Stepwise changes to a minibinder against a YbaY family lipoprotein

The target is a YbaY family lipoprotein from Providencia, and the sequence used may be one domain of it.

Target sequence: MSYFTHTPAYNINGNIYSHSYDIPENSTITLSLTSIQQNENNAKSNLDYSFKTKSAGRSIAFTVALPEEFQSKRYTLGMSARIEKDGELIMMSNKLSPIPENMSEVVLLL

Starting binder sequence: SEEEEEKLKQFLIKQYRKFSRRVRKAIKEGDDKEVKALVDDFKEKLGEYENDPLAQEFLRFMRIFVYNMYKEYLEQ

Every structure and every binding result described here was computed by a model; none was measured in an experiment.

The first candidate carried E57D/R60K, both on the binder's third helix, and is predicted to bind far more weakly than the starting design. Glu57 had no steady contact with the target. Arg60 was busy: it hydrogen-bonded to the target's Ser32, packed against Asn46 and formed a salt bridge with Asp48, though it also sat near the like-charged Arg82. The variant could not be placed reliably, so its new contacts are unknown. Lysine keeps the positive charge but has fewer groups for hydrogen bonding, which may have mattered. The starting design was kept.

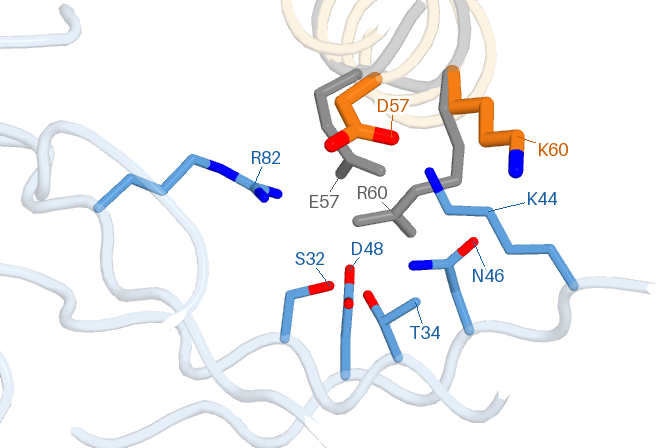
Close-up of E57D/R60K laid onto the earlier design's pose, with the old side chains in gray, the new ones in orange and target residues including Ser32, Asn46, Asp48 and Arg82 in blue. These views use one predicted model apiece and draw its polar contacts as dashes; the text follows the consensus of the predictions, so the two can differ.

Next came R21N/R60N, and again the predicted effect is strongly negative. Arg21, on the binder's first helix, had packed on the target's Glu88 and paired with its charge, while Arg60 made the contacts with Ser32, Asn46 and Asp48 already described. No trustworthy pose emerged for the variant. Asparagine is shorter and uncharged, so neither position could have kept its salt bridge, a likely part of the loss. Neither replacement was carried forward.

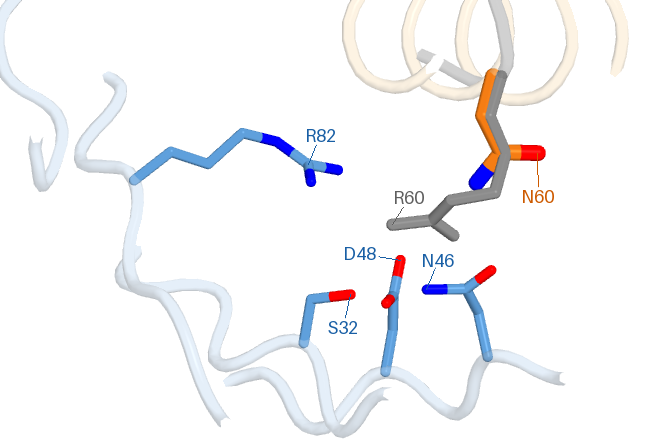
Close-up of R60N laid onto the earlier design's pose, with the target's Ser32, Asn46, Asp48 and Arg82.

The third candidate had a single replacement, N68R, on the third helix, and it is predicted to strengthen binding. Asn68 had made no steady contact; Arg68 formed a salt bridge with the target's Glu84. Elsewhere, the binder's Leu12 now packed on Met92, Pro53 on Leu96, and Glu57 hydrogen-bonded to Ser32. In exchange, Lys9 lost its hydrogen bonds to Asn94 and the backbone of Met92, and Arg17 no longer packed on Leu89. The new pairing of opposite charges probably helped. N68R was carried forward, making this the running best.

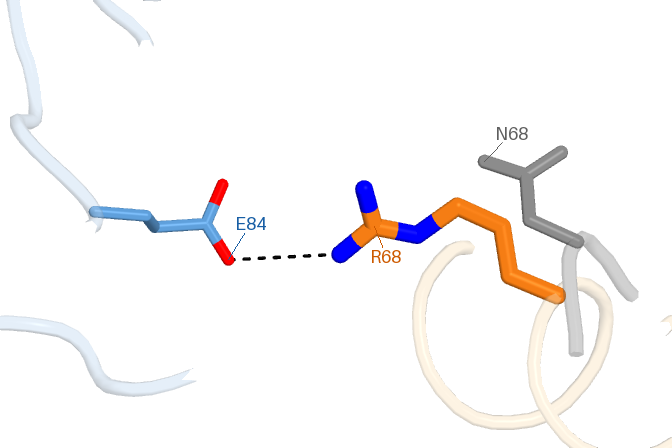
Close-up of N68R, with the target's Glu84.

L54Q/E57L, both on the third helix, was tried on that background, and the model expects much weaker binding. Leu54 had packed on the target's Met92 and Asn94. Glu57 had hydrogen-bonded to Ser32 and Asn46 and paired with Arg82, despite lying near the like-charged Asp48. The variant's pose was too uncertain to read. Glutamine puts a polar group where a greasy one had met Met92, and leucine gives up the charge that met Arg82; the pair does not show which mattered more. The running best stayed as it was.

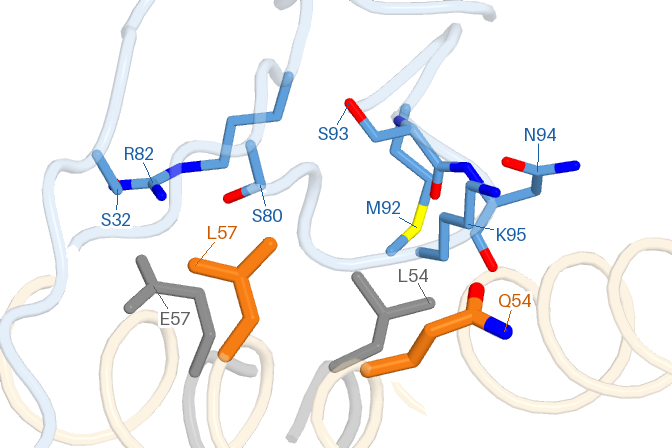
Close-up of L54Q/E57L laid onto the earlier design's pose, with target residues including Ser32, Arg82, Met92, Asn94 and Lys95.

R60M then changed position 60 alone, and it is predicted to weaken binding greatly. In the running best, Arg60 still held Ser32 by a hydrogen bond, Asp48 by a salt bridge and Asn46 by packing. Again the model settled on no dependable arrangement. Methionine is long but uncharged, so it could not replace the bond to Asp48, which probably contributed. Arginine was retained.

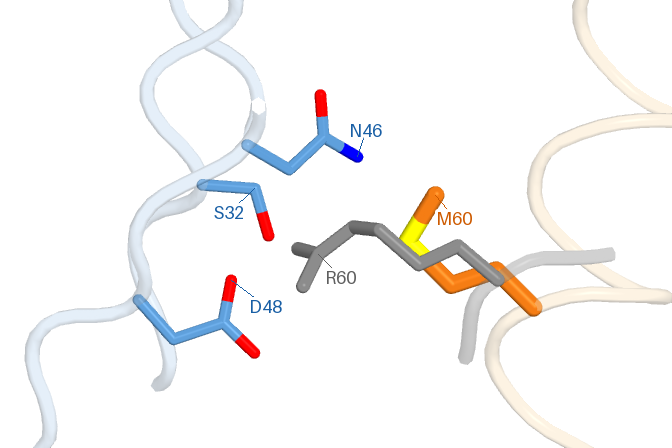
Close-up of R60M, with the target's Ser32, Asn46 and Asp48.

With L54V, a lone replacement on the third helix, predicted binding was weaker, though not drastically so. Val54 still packed on the target's Asn94 but lost Met92, and the binder's Leu12 let go of Met92 as well. Lys9 regained a hydrogen bond to the backbone of Met92, while Glu57 exchanged its contacts with Asn46 and its packing on Ser32 for a hydrogen bond to Ser80. Valine is smaller than leucine, which fits the lost contact with Met92. The replacement was dropped.

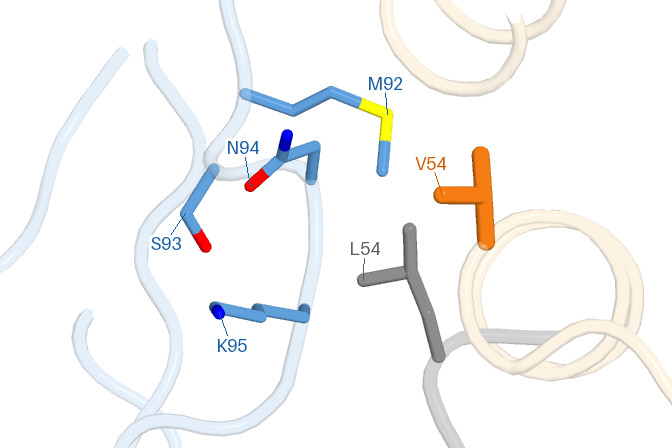
Close-up of L54V, with the target's Met92, Ser93, Asn94 and Lys95.

F61Y, also on the third helix, is predicted to weaken binding. Phe61 had packed on the target's Arg82, Glu84 and Leu89; Tyr61 kept only Arg82, and Leu12 again lost Met92. Tyrosine adds a hydroxyl to the ring, and here that polar group found no hydrogen bond to repay the lost packing, a plausible reason for the decline. Phenylalanine stayed in the running best.

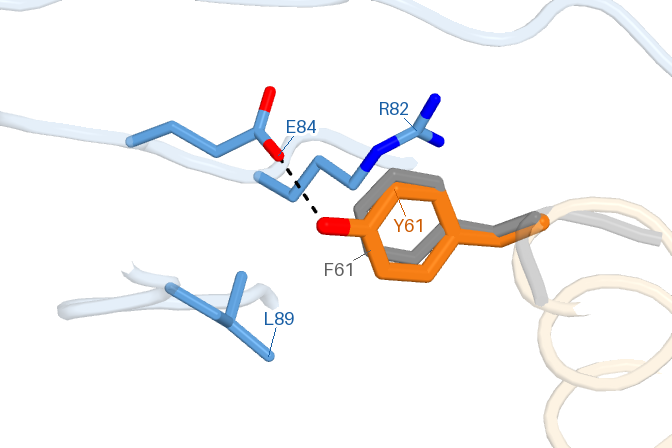
Close-up of F61Y, with the target's Arg82, Glu84 and Leu89.

The following candidate joined R17E on the first helix to E57T on the third, and its predicted effect is strongly negative. Arg17 had hydrogen-bonded to the backbone of the target's Leu89, and Glu57 had its bonds to Ser32, Asn46 and Arg82. No reliable pose was found for the variant. Glutamate reverses the charge at position 17 close to the target's Glu88, and threonine removes the charge that met Arg82; either could have hurt. Both were set aside.

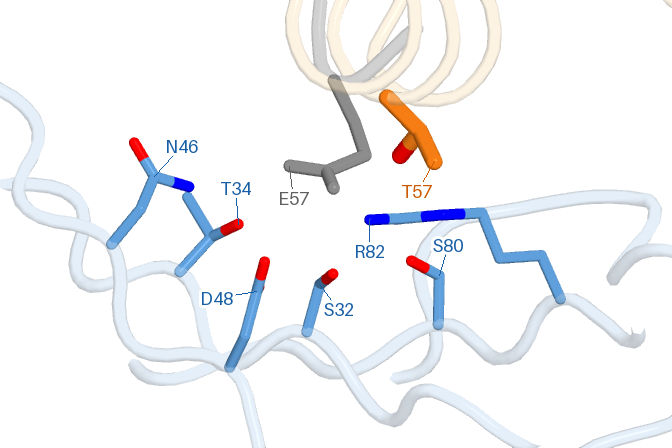
Close-up of E57T laid onto the earlier design's pose, with target residues including Ser32, Asn46, Asp48 and Arg82.

Then E57L and F61Y were made together, and this pair is predicted to strengthen binding by a wide margin. The binder shifted on the target. Leu57 packed on the target's Ser80, Met92, Ser93 and Lys95, while Tyr61 hydrogen-bonded to Ser80 and to the backbone of Ala81 and packed on Arg82 and Met92. Lys9 recovered its hydrogen bonds to Asn94 and the backbone of Met92, and Ile13 packed on Leu89; packing by Leu12 and Leu54 on Met92 and by Pro53 on Leu96 was lost. In this pose the tyrosine hydroxyl has partners, which probably helps explain why F61Y did well here and not alone. The credit still belongs to the pair. Both replacements were carried forward.

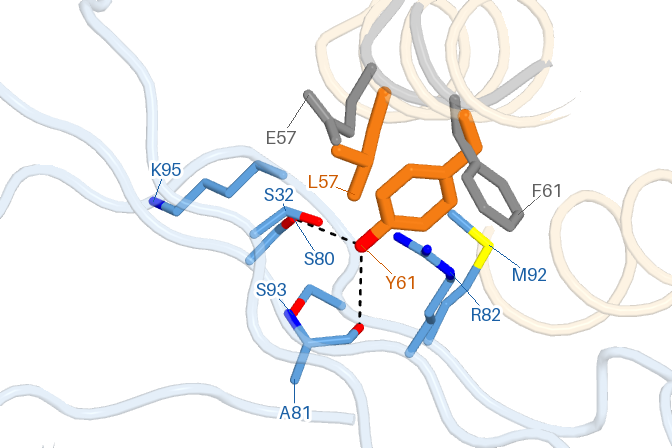
Close-up of E57L/F61Y with the old binder laid onto the new pose, showing target residues including Ser80, Ala81, Arg82, Met92 and Lys95.

Q10N/L54F was built on this new running best and is predicted to bind far more weakly. Gln10, on the first helix, had made only a glancing contact with the target's Tyr21. Leu54 packed on Asn94, and its backbone hydrogen-bonded to the backbone of the same residue. The variant's placement was not trustworthy. Phenylalanine is bulkier than leucine and may not fit at position 54, but the pairing leaves this unproven. Neither change was kept.

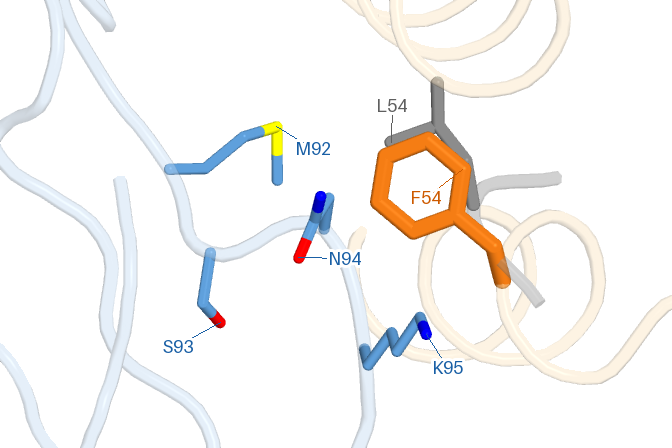
Close-up of L54F, with the target's Met92, Ser93, Asn94 and Lys95.

For L57M/R63M, both on the third helix, the model again predicts a large loss. Met57 kept its packing on the target's Met92 and Lys95 but not on Ser80 or Ser93. Arg63 had hydrogen-bonded to and packed on Asn41, whereas Met63 made no steady contact. Leu54 gained Met92 and Phe58 gained Leu89, but the backbone bond from Leu54 to Asn94 disappeared, as did Arg60's contacts with Thr34. Methionine cannot supply arginine's hydrogen bonds, one likely cost among several. The running best was unchanged.

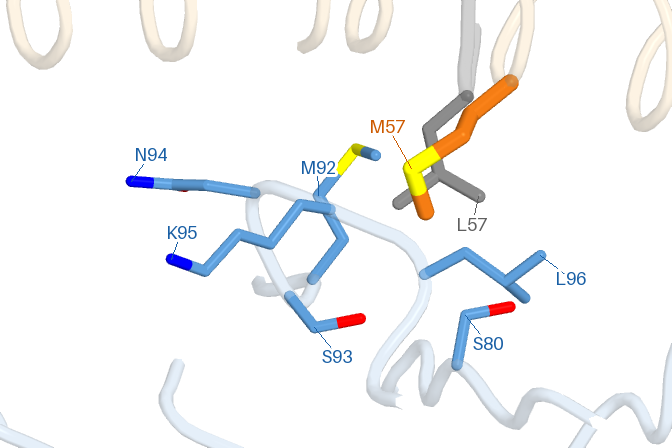
Close-up of L57M, with target residues including Ser80, Met92, Ser93 and Lys95.

Y61H/I64L, on the same helix, is predicted to weaken binding severely. Tyr61 had its hydrogen bonds to the target's Ser80 and the backbone of Ala81 along with packing on Arg82 and Met92; Ile64 packed on Asn46. The new contacts cannot be read with confidence. Histidine's ring is smaller and more polar than tyrosine's, which may suit Met92 less well, although the leucine could share the blame. Both original residues stayed.

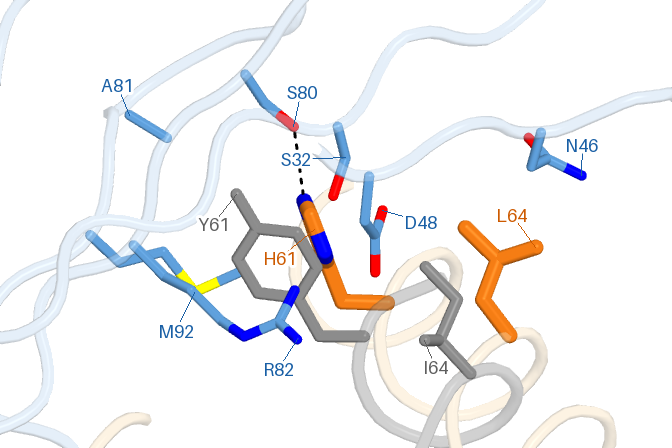
Close-up of Y61H/I64L, with target residues including Asn46, Ser80, Ala81, Arg82 and Met92.

The pair R17L/L57V fared no better: its predicted effect is strongly negative. Arg17 had hydrogen-bonded to the backbone of the target's Leu89 and packed on Ile90, and Leu57 had packed on Ser80, Met92, Ser93 and Lys95. The resulting pose was unreliable. Leucine cannot make the side-chain hydrogen bond at 17, and valine offers less packing surface at 57, so either may have contributed. Neither was adopted.

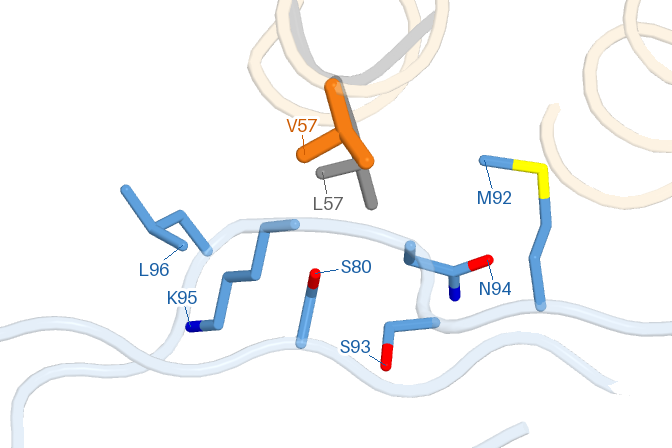
Close-up of L57V laid onto the earlier design's pose, with target residues including Ser80, Met92, Ser93 and Lys95.

L54V was tried again, now in the shifted pose, and weaker binding is predicted once more. Val54 kept both the packing on the target's Asn94 and the backbone-to-backbone hydrogen bond with it. Leu57 gained Leu96 and Phe58 gained Leu89, but Arg60 lost its contacts with Thr34 and its hydrogen bond to the backbone of Glu40. Valine's smaller size may matter, though the contacts at position 54 itself do not explain the result. Leucine was kept.

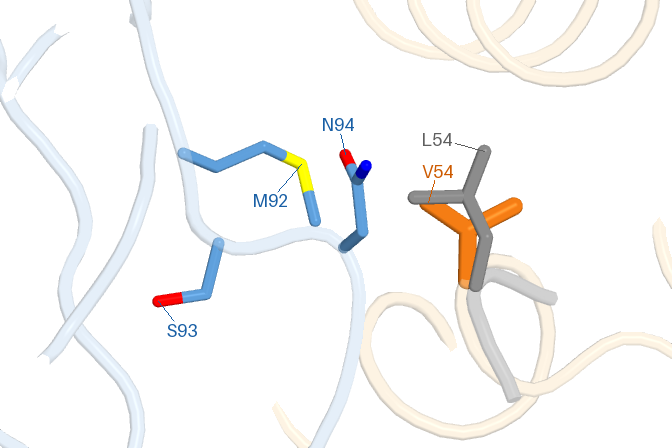
Close-up of L54V in the shifted pose, with the target's Met92, Ser93 and Asn94.

R21Y/I64N, with one replacement on each of the two helices, is also predicted to weaken binding. Tyr21 lost the salt bridge with the target's Glu88 and found no steady contact instead. Asn64 gave up the packing on Asn46 for faint touches on Asp48 and Arg82, and Arg60 lost Thr34 and the backbone of Glu40. Losing a charge opposite Glu88 is a reasonable suspect, but the two replacements were not separated. The running best stood.

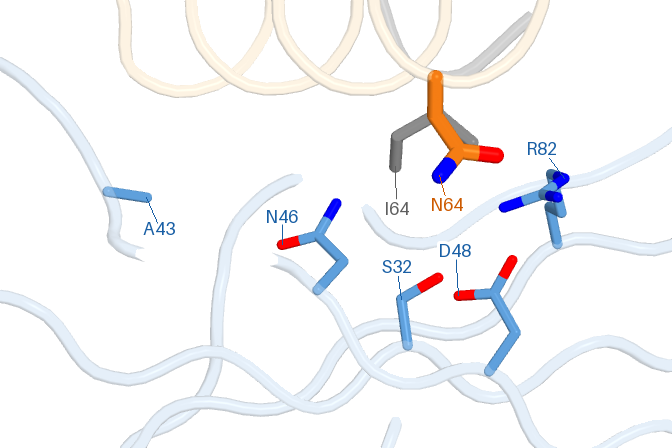
Close-up of I64N, with target residues including Ala43, Asn46, Asp48 and Arg82.

With R21N/Y67M, the prediction is likewise for weaker binding. Asn21 only grazed the target's Glu88 instead of forming a salt bridge, and Met67, on the third helix, lost the packing that Tyr67 had on Lys44. Arg60 again lost hydrogen bonds, to Thr34 and to the backbone of Glu40. Asparagine's lack of charge probably counted against it, with an unknown share due to Met67. Neither was carried forward.

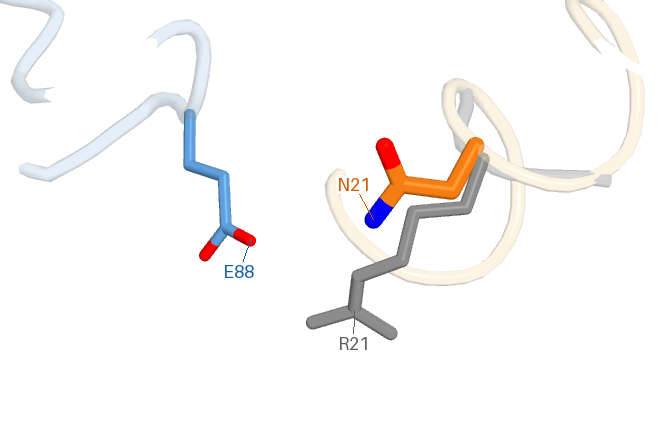
Close-up of R21N, with the target's Glu88.

L57Q tested position 57 alone, and it is predicted to weaken binding greatly. Gln57 still packed on the target's Met92 and Lys95 but lost Ser80 and Ser93. The backbone bond between Leu54 and Asn94 went too, as did Arg60's contacts with Thr34. A polar side chain is probably a poor match for the greasy surface of Met92. Leu57 remained.

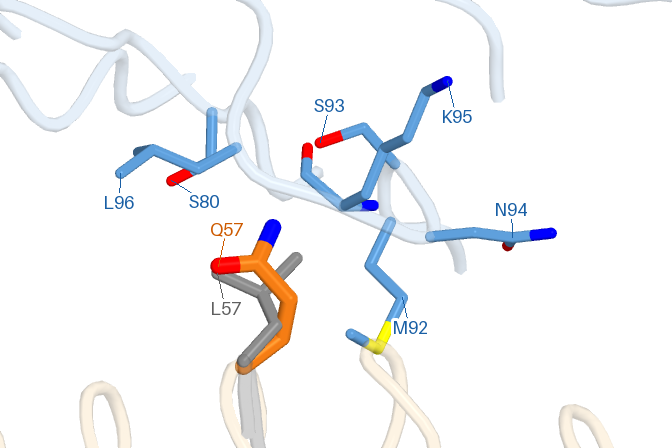
Close-up of L57Q, with target residues including Ser80, Met92, Ser93 and Lys95.

K28A/F58L paired a first-helix replacement with one on the third helix, and it is predicted to strengthen binding. Position 28 made no steady contact before or after. Leu58 packed on the target's Met92, just as Phe58 had. Around them, Arg17 gained packing on Leu89, Leu54 packed on Met92, and Arg60 exchanged its hydrogen bonds to Thr34 and the backbone of Glu40 for one to the backbone of Ser35. The smaller leucine may allow closer packing nearby, but the contacts do not settle the cause or divide the credit. Both replacements were carried forward.

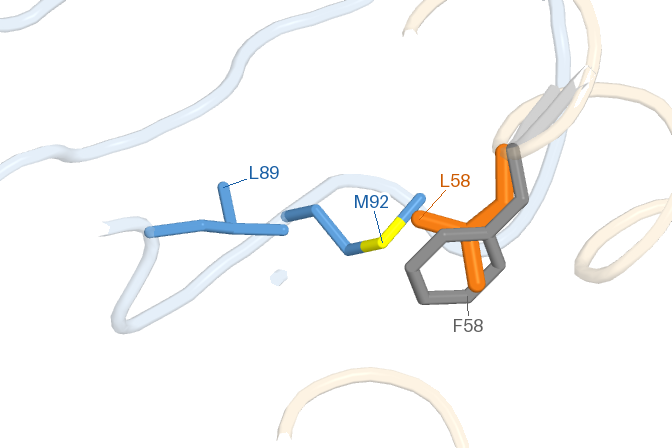
Close-up of F58L, with the target's Leu89 and Met92.

This last candidate is the best overall, and its predicted binding is far stronger than the starting design's. It carries K28A, E57L, F58L, F61Y and N68R.

Final binder sequence: SEEEEEKLKQFLIKQYRKFSRRVRKAIAEGDDKEVKALVDDFKEKLGEYENDPLAQLLLRYMRIFVYRMYKEYLEQ

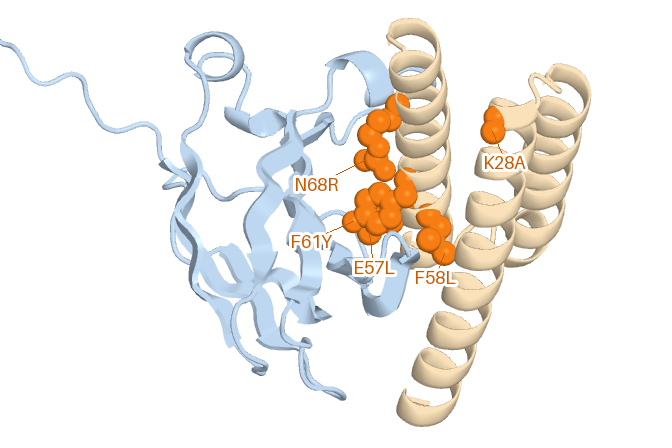
The whole final complex, with the target in pale blue, the binder in pale orange and the side chains that differ from the start as orange spheres.

The predictions favor a binder that covers the target's Met92 and Leu89 with greasy side chains and surrounds them with well-placed polar and charged ones. In the final design, Ile13, Leu54, Leu57 and Leu58 pack on Met92, and Ile13 also reaches Leu89. Leucine is the best-supported choice at 54, since valine alone was worse in both poses. At 57, leucine is favored in the shifted pose, where glutamine alone was much worse; methionine and valine also failed, but only alongside other changes. Leucine at 58 did well only together with K28A, so its own value is uncertain.

Position 60 calls for arginine. Methionine alone was much worse, and lysine and asparagine failed in pairs, even though arginine's partners changed as the pose moved. Tyrosine at 61 is favored together with Leu57, where it can hydrogen-bond to Ser80 and the backbone of Ala81; without Leu57 it was worse than phenylalanine. On the first helix, Arg21 faces Glu88 and Arg17 reaches the backbone of Leu89. Every pair that removed either arginine was predicted to be worse, though none isolates its effect. Arg68 helped on its own, at first through Glu84, but in the final model it is listed only near the like-charged Arg82, so its lasting role is less clear.

What to avoid, on these predictions, is a polar side chain at 57 in the shifted pose, a trimmed one at 54, or an uncharged one at 60. A replacement should also be judged in its setting: F61Y was predicted to hurt in one pose and belonged to a strongly favorable pair in another.